The starting design is a nanobody (VHH) that sits against a largely helical face of its target, the sulfurtransferase TusA from Anaeromyxobacter.

Target: MGSIMKIDCSGMRCPQPVLKLAVETAETPSGTMVEITGDCPTFEKDIRTFCERRRKTLLSVRGDGVKTVIQIQY

Starting nanobody: QVQLVESGGGLVQPGGSLRLSCVASGFTLLANDDDLVGWFRQAPGKEREGLSLIGGDPIAYTSYSDSVKGRFTISRDNAKNTVYLQMNSLKPEDTAVYYCVAIVEEGGREYLYWGQGTQVTVSS

Predicted complex (target, then binder):
């Protein structure tokens, strides 16, 4: 049973979600799962790039028809 | 003593320009590839908004909020341990307190430092 941090970026313009992700997950312990939600056009691309540069594991990307939800292993 | 200090804010007319400075003391900005430095702002009654972020790796990446893209530019001067935000074509909507932020990797952990903020007011 791991910690889950949820960040809701619905309605935010890109790249606000990735900027918020960067600041809010600073100091987050290894092992924390982060779930971020967004609906702007480059949301998924921005999060994938962040994960690659910051060496975080992107676990899943799922959509519900309006929003995209991404799970990241820290 | 780790500290970030912003300067360069003030009152400016619409269409004007300002350059903000963020000077670090007690550590070196972007010393590690995983380090990040960025600019955020907060207008009265609104949530803090991210503007720009720059990385420390050999292939630096830069991200800009759509609200400022094409008008604002982040840059760094390693000799002065300073990151800048050049703000052009300023609008009344840019009125806010501007904060510098650093995310520093050390020993497998990330540390977050905020500056105290500098006020920018765009008004006739």
């Amino acid at each position: 049973m791991g910690s889950i941090m949820k960040i809701d970026c619905s309605g935010m313009r890109c790249p606000q979600p990735v900027l918020k992700l960067a600041v809010e997950t600073a100091e987050t312990p290894s092992g924390t799962m982060v779930e971020i939600t967004g609906d702007c056009p480059t949301f998924e691309k921005d999060i994938r790039t962040f994960c690659e540069r910051r060496r975080k594991t992107l676990l899943s990307v799922r959509g519900d028809g309006v929003k995209t939800v991404i799970q990241i292993q820290y | 003593q780790v500290q970030l200090v912003e300067s360069g804010g003030g009152l400016v007319q619409p269409g004007g320009s300002l350059r903000l400075s963020c000077v670090a003391s007690g550590f070196t900005l972007l010393a590690n590839d995983d380090d990040l430095v960025g600019w955020f702002r907060q207008a009265p009654g609104k949530e803090r908004e991210g503007l720009s972020l720059i990385g420390g790796d050999p292939i630096a990446y830069t991200s800009y909020s759509d609200s400022v893209k094409g008008r604002f530019t982040i840059s760094r001067d390693n000799a002065k341990n300073t990151v800048y935000l050049q703000m052009n074509s300023l609008k009344p909507e840019d009125t806010a307190v501007y904060y510098c932020v650093a995310i520093v990797e050390e020993g497998g952990r990330e540390y977050l430092y905020w500056g105290q903020g500098t006020q920018v007011t765009v008004s006739s």

Numbering is sequential along each chain, not an antibody scheme. The binder's F40, L53, I103, L112 and W114 cover a hydrophobic strip of target L19, A22, V23 and A26, while its D34 and E110 form salt bridges with target R55 and R54. All structures and binding outcomes here are computed rather than measured.

## Candidate 1

For D34R with E105H, the predicted effect on binding is unfavorable. Binder D34 in CDR1 pairs with target R55, so arginine plausibly turns attraction into repulsion; binder E105 has no steady contact to lose. The variant cannot be placed reliably, so this remains an inference.

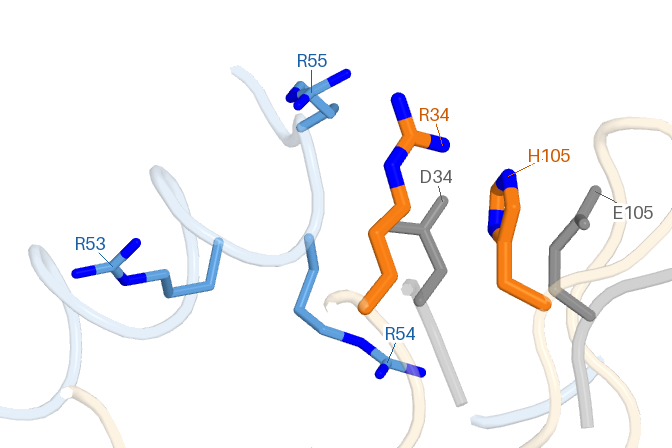
D34R and E105H near target R53, R54 and R55, with old side chains gray, new ones orange and target residues blue. These views use one predicted model apiece and draw its polar contacts as dashes; the text counts only contacts that most of the models share.

## Candidate 2

D34Y with I103E brings a decline in predicted affinity from the running best. The binder gives up the acid facing target R55 and puts a charge where isoleucine meets target A22 and A26. Either could hurt, but the new pose is too uncertain to tell.

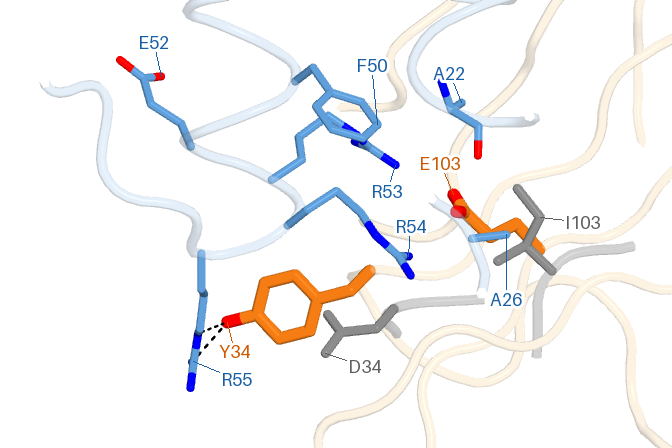
I103E and D34Y beside target A22, A26, R54 and R55.

## Candidate 3

I103L with E110A is expected to leave the nanobody less able to bind. Leucine stays hydrophobic, whereas alanine cannot keep CDR3's salt bridge to target R54. That makes E110A the likelier culprit, although no dependable pose shows it.

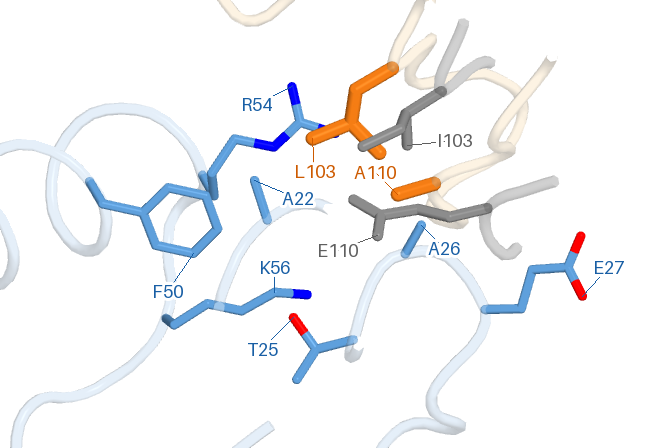
I103L and E110A with target A22, A26, E27 and R54.

## Candidate 4

D34E, P58G and E105D together make the binder superior to the running best in predicted binding. Binder E34 keeps the backbone hydrogen bond to target R54 and the salt bridge to R55, and its longer side chain now also lies against R55. Binder D105 gains a salt bridge to target R54, while G58 makes no steady contact. A better fit of acids to this basic patch probably helps, and all three mutations carry forward.

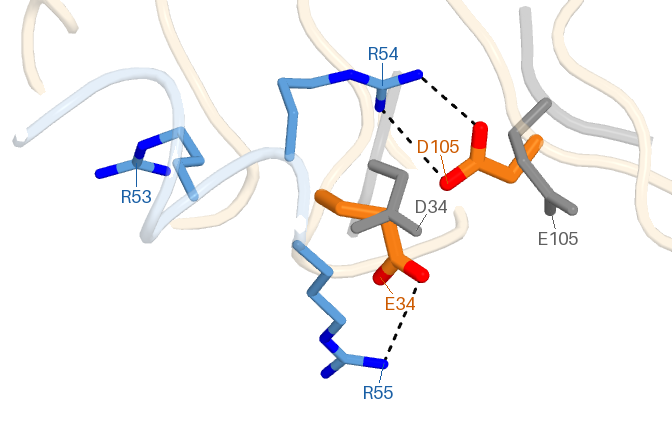
D34E and E105D near target R53, R54 and R55.

## Candidate 5

The computed call on L53W with E110N is unfavorable. Tryptophan extends beyond target L19 to A22 and V23, but asparagine trades salt bridges with target R54 and K56 for a hydrogen bond to R54. Binder D105 loses its bridge too, so the lost charge pairing may outweigh the added packing.

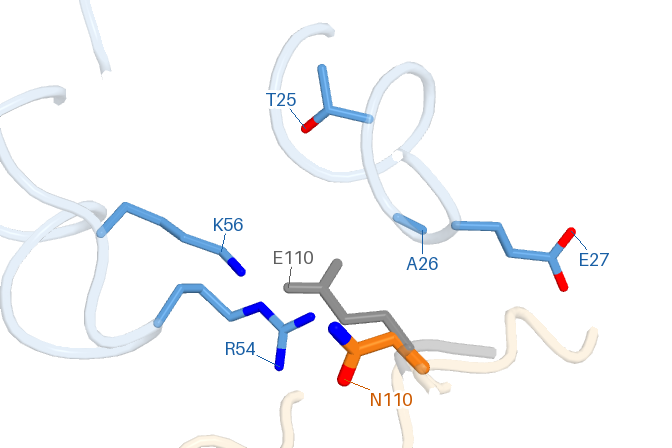
E110N beside target E27, R54 and K56.

## Candidate 6

With D105E and E110W, predicted affinity shows no real departure from the running best. Both positions lose their salt bridges, but tryptophan and binder Y61 now rest against target R54. Aromatic packing on arginine may compensate. Neither mutation is kept.

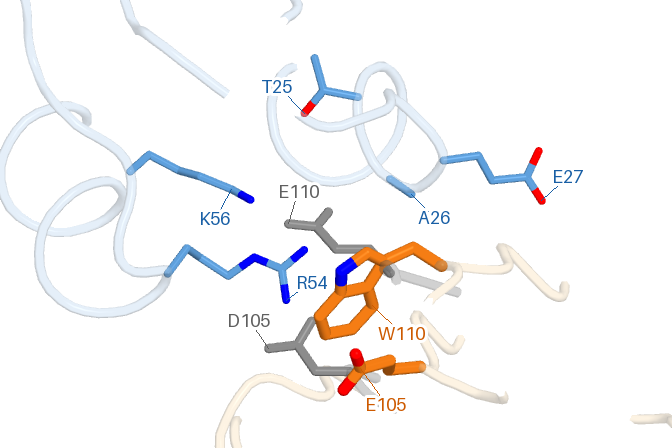
E110W and D105E near target E27, R54 and K56.

## Candidate 7

D33Y, T62Q and I103D are expected to leave the nanobody far less able to bind. In the running best, D33 only grazes target R53, T62 meets target V18, and I103 covers target A22, V23 and A26. Aspartate suits that nonpolar surface poorly, though the variant has no trustworthy pose to confirm the cause.

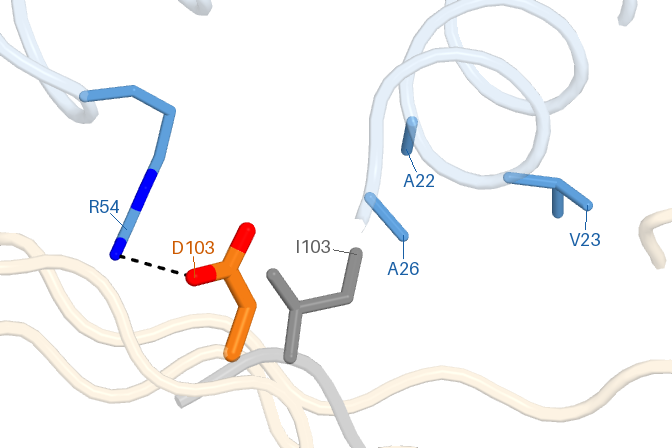
I103D with target A22, V23, A26 and R54.

## Candidate 8

L53M, G55R and L112W make the binder far inferior to the running best in modelled binding. The new arginine could repel nearby target R53, and tryptophan may be too bulky where binder L112 fits against target V23, A26 and E27. Both ideas are tentative, since the complex is poorly defined.

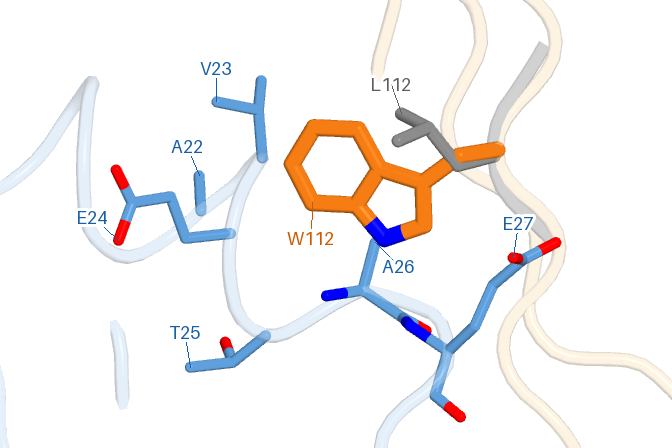
L112W laid onto the earlier design's pose, near target V23, A26 and E27.

## Candidate 9

For L53T with G55F, the prediction is strongly unfavorable. Threonine still touches target L19, and phenylalanine adds packing against target R53 and R54. However, binder L36, G50 and T62 lose their contacts with target R54, Q16 and V18, respectively. A ring in place of glycine may push the neighboring interface out of position.

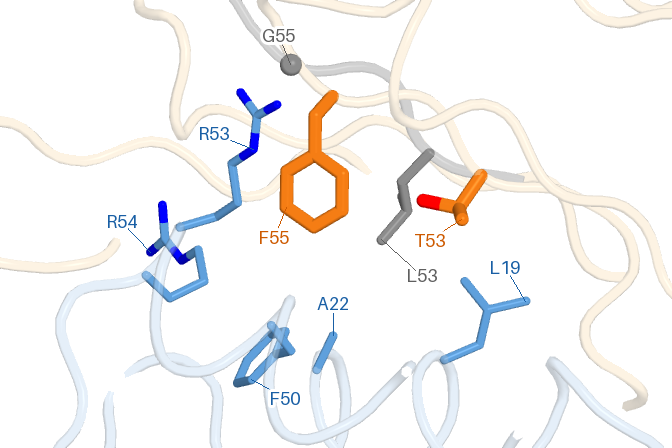
G55F and L53T beside target L19, R53 and R54.

## Candidate 10

L36F with I103L improves predicted affinity over the running best. Phenylalanine reaches past target R54 to F50 and R53, while binder residue 103 shifts from target A22, V23 and A26 onto F50 and R54. Hydrophobic packing around that ring and the arginine stems may explain the gain. Both mutations carry forward.

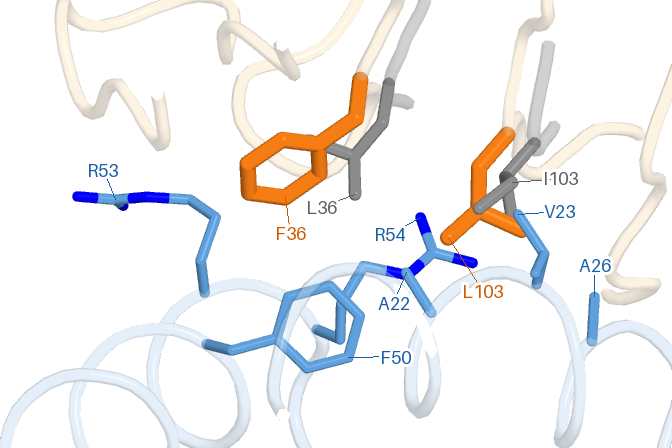
I103L and L36F with target A22, F50, R53 and R54.

## Candidate 11

F36L with A60I is expected to leave the nanobody better able to bind. The restored leucine lets go of target F50 but keeps R53 and R54. In CDR2, isoleucine leans on target R53, where alanine had no steady contact, and binder L103 moves from target F50 to A22. The new isoleucine contact plausibly helps, though it is not tested alone. This becomes the running best.

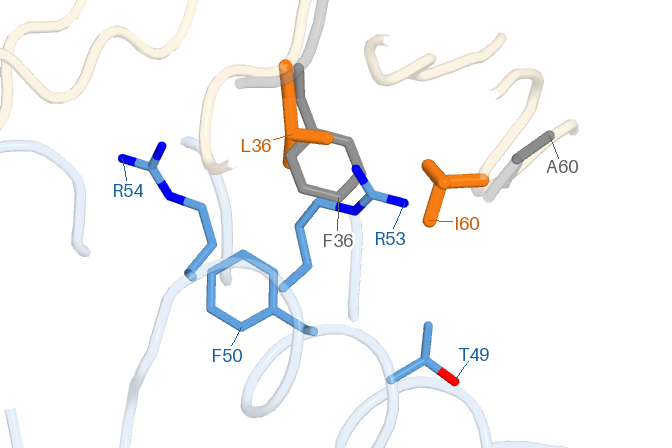
F36L and A60I near target F50, R53 and R54.

## Candidate 12

E34Y with L103R brings a steep decline in predicted affinity. Tyrosine lies against target R54 and R55 but forfeits the salt bridge. Arginine replaces leucine's packing on target A22 and R54 with hydrogen bonds to target A22, T25 and Y74, yet sits close to the target's positive K56. Both changes probably worsen the charge match.

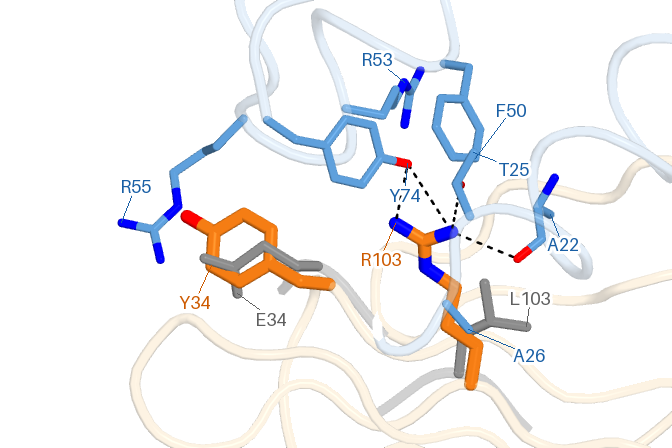
L103R and E34Y with target A22, T25, R55 and Y74.

## Candidate 13

The computed verdict on E34M with D35Q is strongly unfavorable. Methionine keeps the backbone hydrogen bond to target R54 and the packing against R55, but not the salt bridge. Binder residue 35 only brushes target R54 either way. Packing apparently cannot make up for removing two acids here.

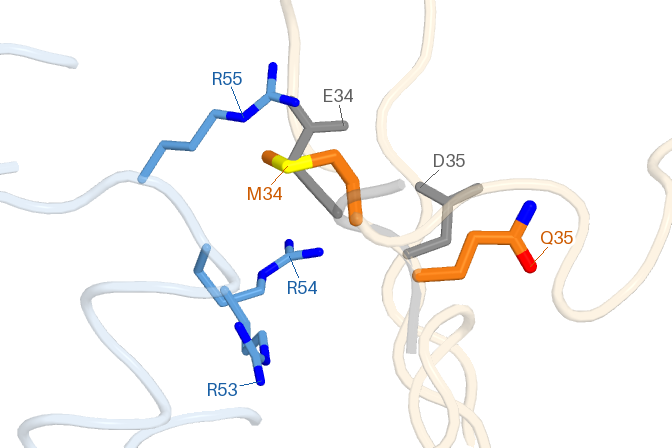
E34M and D35Q beside target R53, R54 and R55.

## Candidate 14

With E110Y, Y111K and L112F, predicted affinity falls far below the running best. Tyrosine contacts target A26 instead of bridging to R54 and K56, and phenylalanine loses leucine's backbone hydrogen bond to target E27. Binder residue 111 stays marginal. The lost polar contacts are a plausible cause.

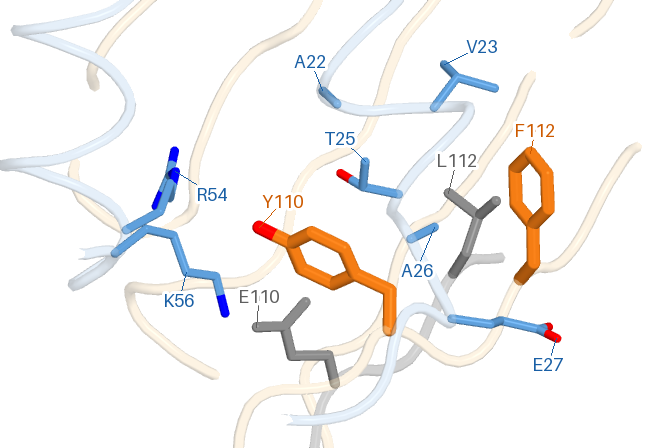
E110Y and L112F near target V23, A26, E27, R54 and K56.

## Candidate 15

Y61R with V104E is expected to leave the nanobody much less able to bind. Binder Y61 nestles against target P15, V18, L19 and D46 and hydrogen-bonds to the backbone of D46 and F50. Arginine loses all this and approaches the like charge of target R53. Binder residue 104 hardly engages in either form, so Y61R is the likelier cause.

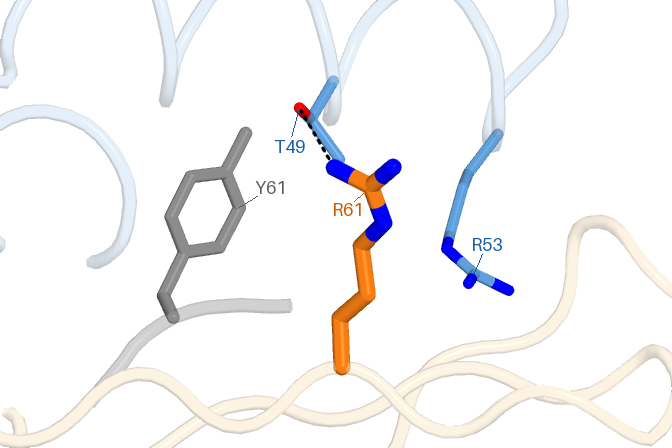
Y61R near target T49 and R53, with the old binder laid onto the new pose.

## Candidate 16

Y61V with L112I makes the binder inferior to the running best in predicted binding. Isoleucine preserves leucine's contacts and adds target V23. Valine touches only target R53, which suggests that the missing tyrosine ring and hydroxyl account for the drop.

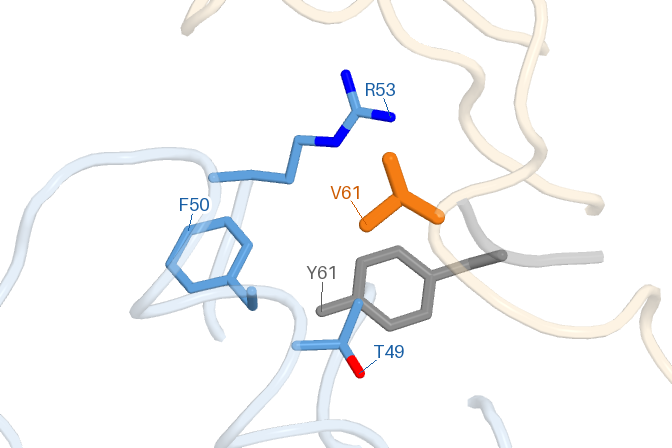
Y61V beside target T49, F50 and R53, with the old binder laid onto the new pose.

## What the predictions favor

The best design overall is candidate 11, predicted to bind far better than the start, with a confidently modelled interface. It carries D34E, P58G, A60I, I103L and E105D.

Final sequence: QVQLVESGGGLVQPGGSLRLSCVASGFTLLANDEDLVGWFRQAPGKEREGLSLIGGDGIIYTSYSDSVKGRFTISRDNAKNTVYLQMNSLKPEDTAVYYCVALVDEGGREYLYWGQGTQVTVSS

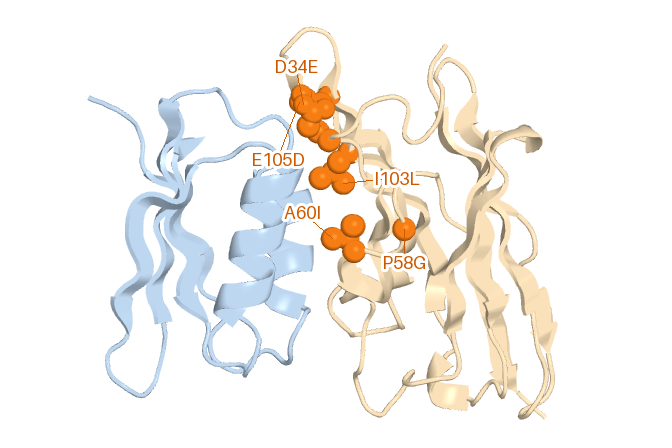
The final complex, with the target pale blue, the binder pale orange and side chains that differ from the start as orange spheres.

Around the target's basic run of R53 to K56, the predictions favor binder acids, particularly glutamate at 34 and 110, supported by D57. Hydrophobic side chains at binder 36, 60 and 103 complement them by packing along the arginines.

On the target's nonpolar helix face, they favor keeping binder F40, L53, L112 and W114, with tyrosine at 61 supplying both packing and hydrogen bonds.

They disfavor losing the binder's acid at 34, charging 103, adding bulk at 55, replacing Y61 or bringing positive charge near the basic patch. Every candidate combines mutations, so these single-position preferences remain inferences.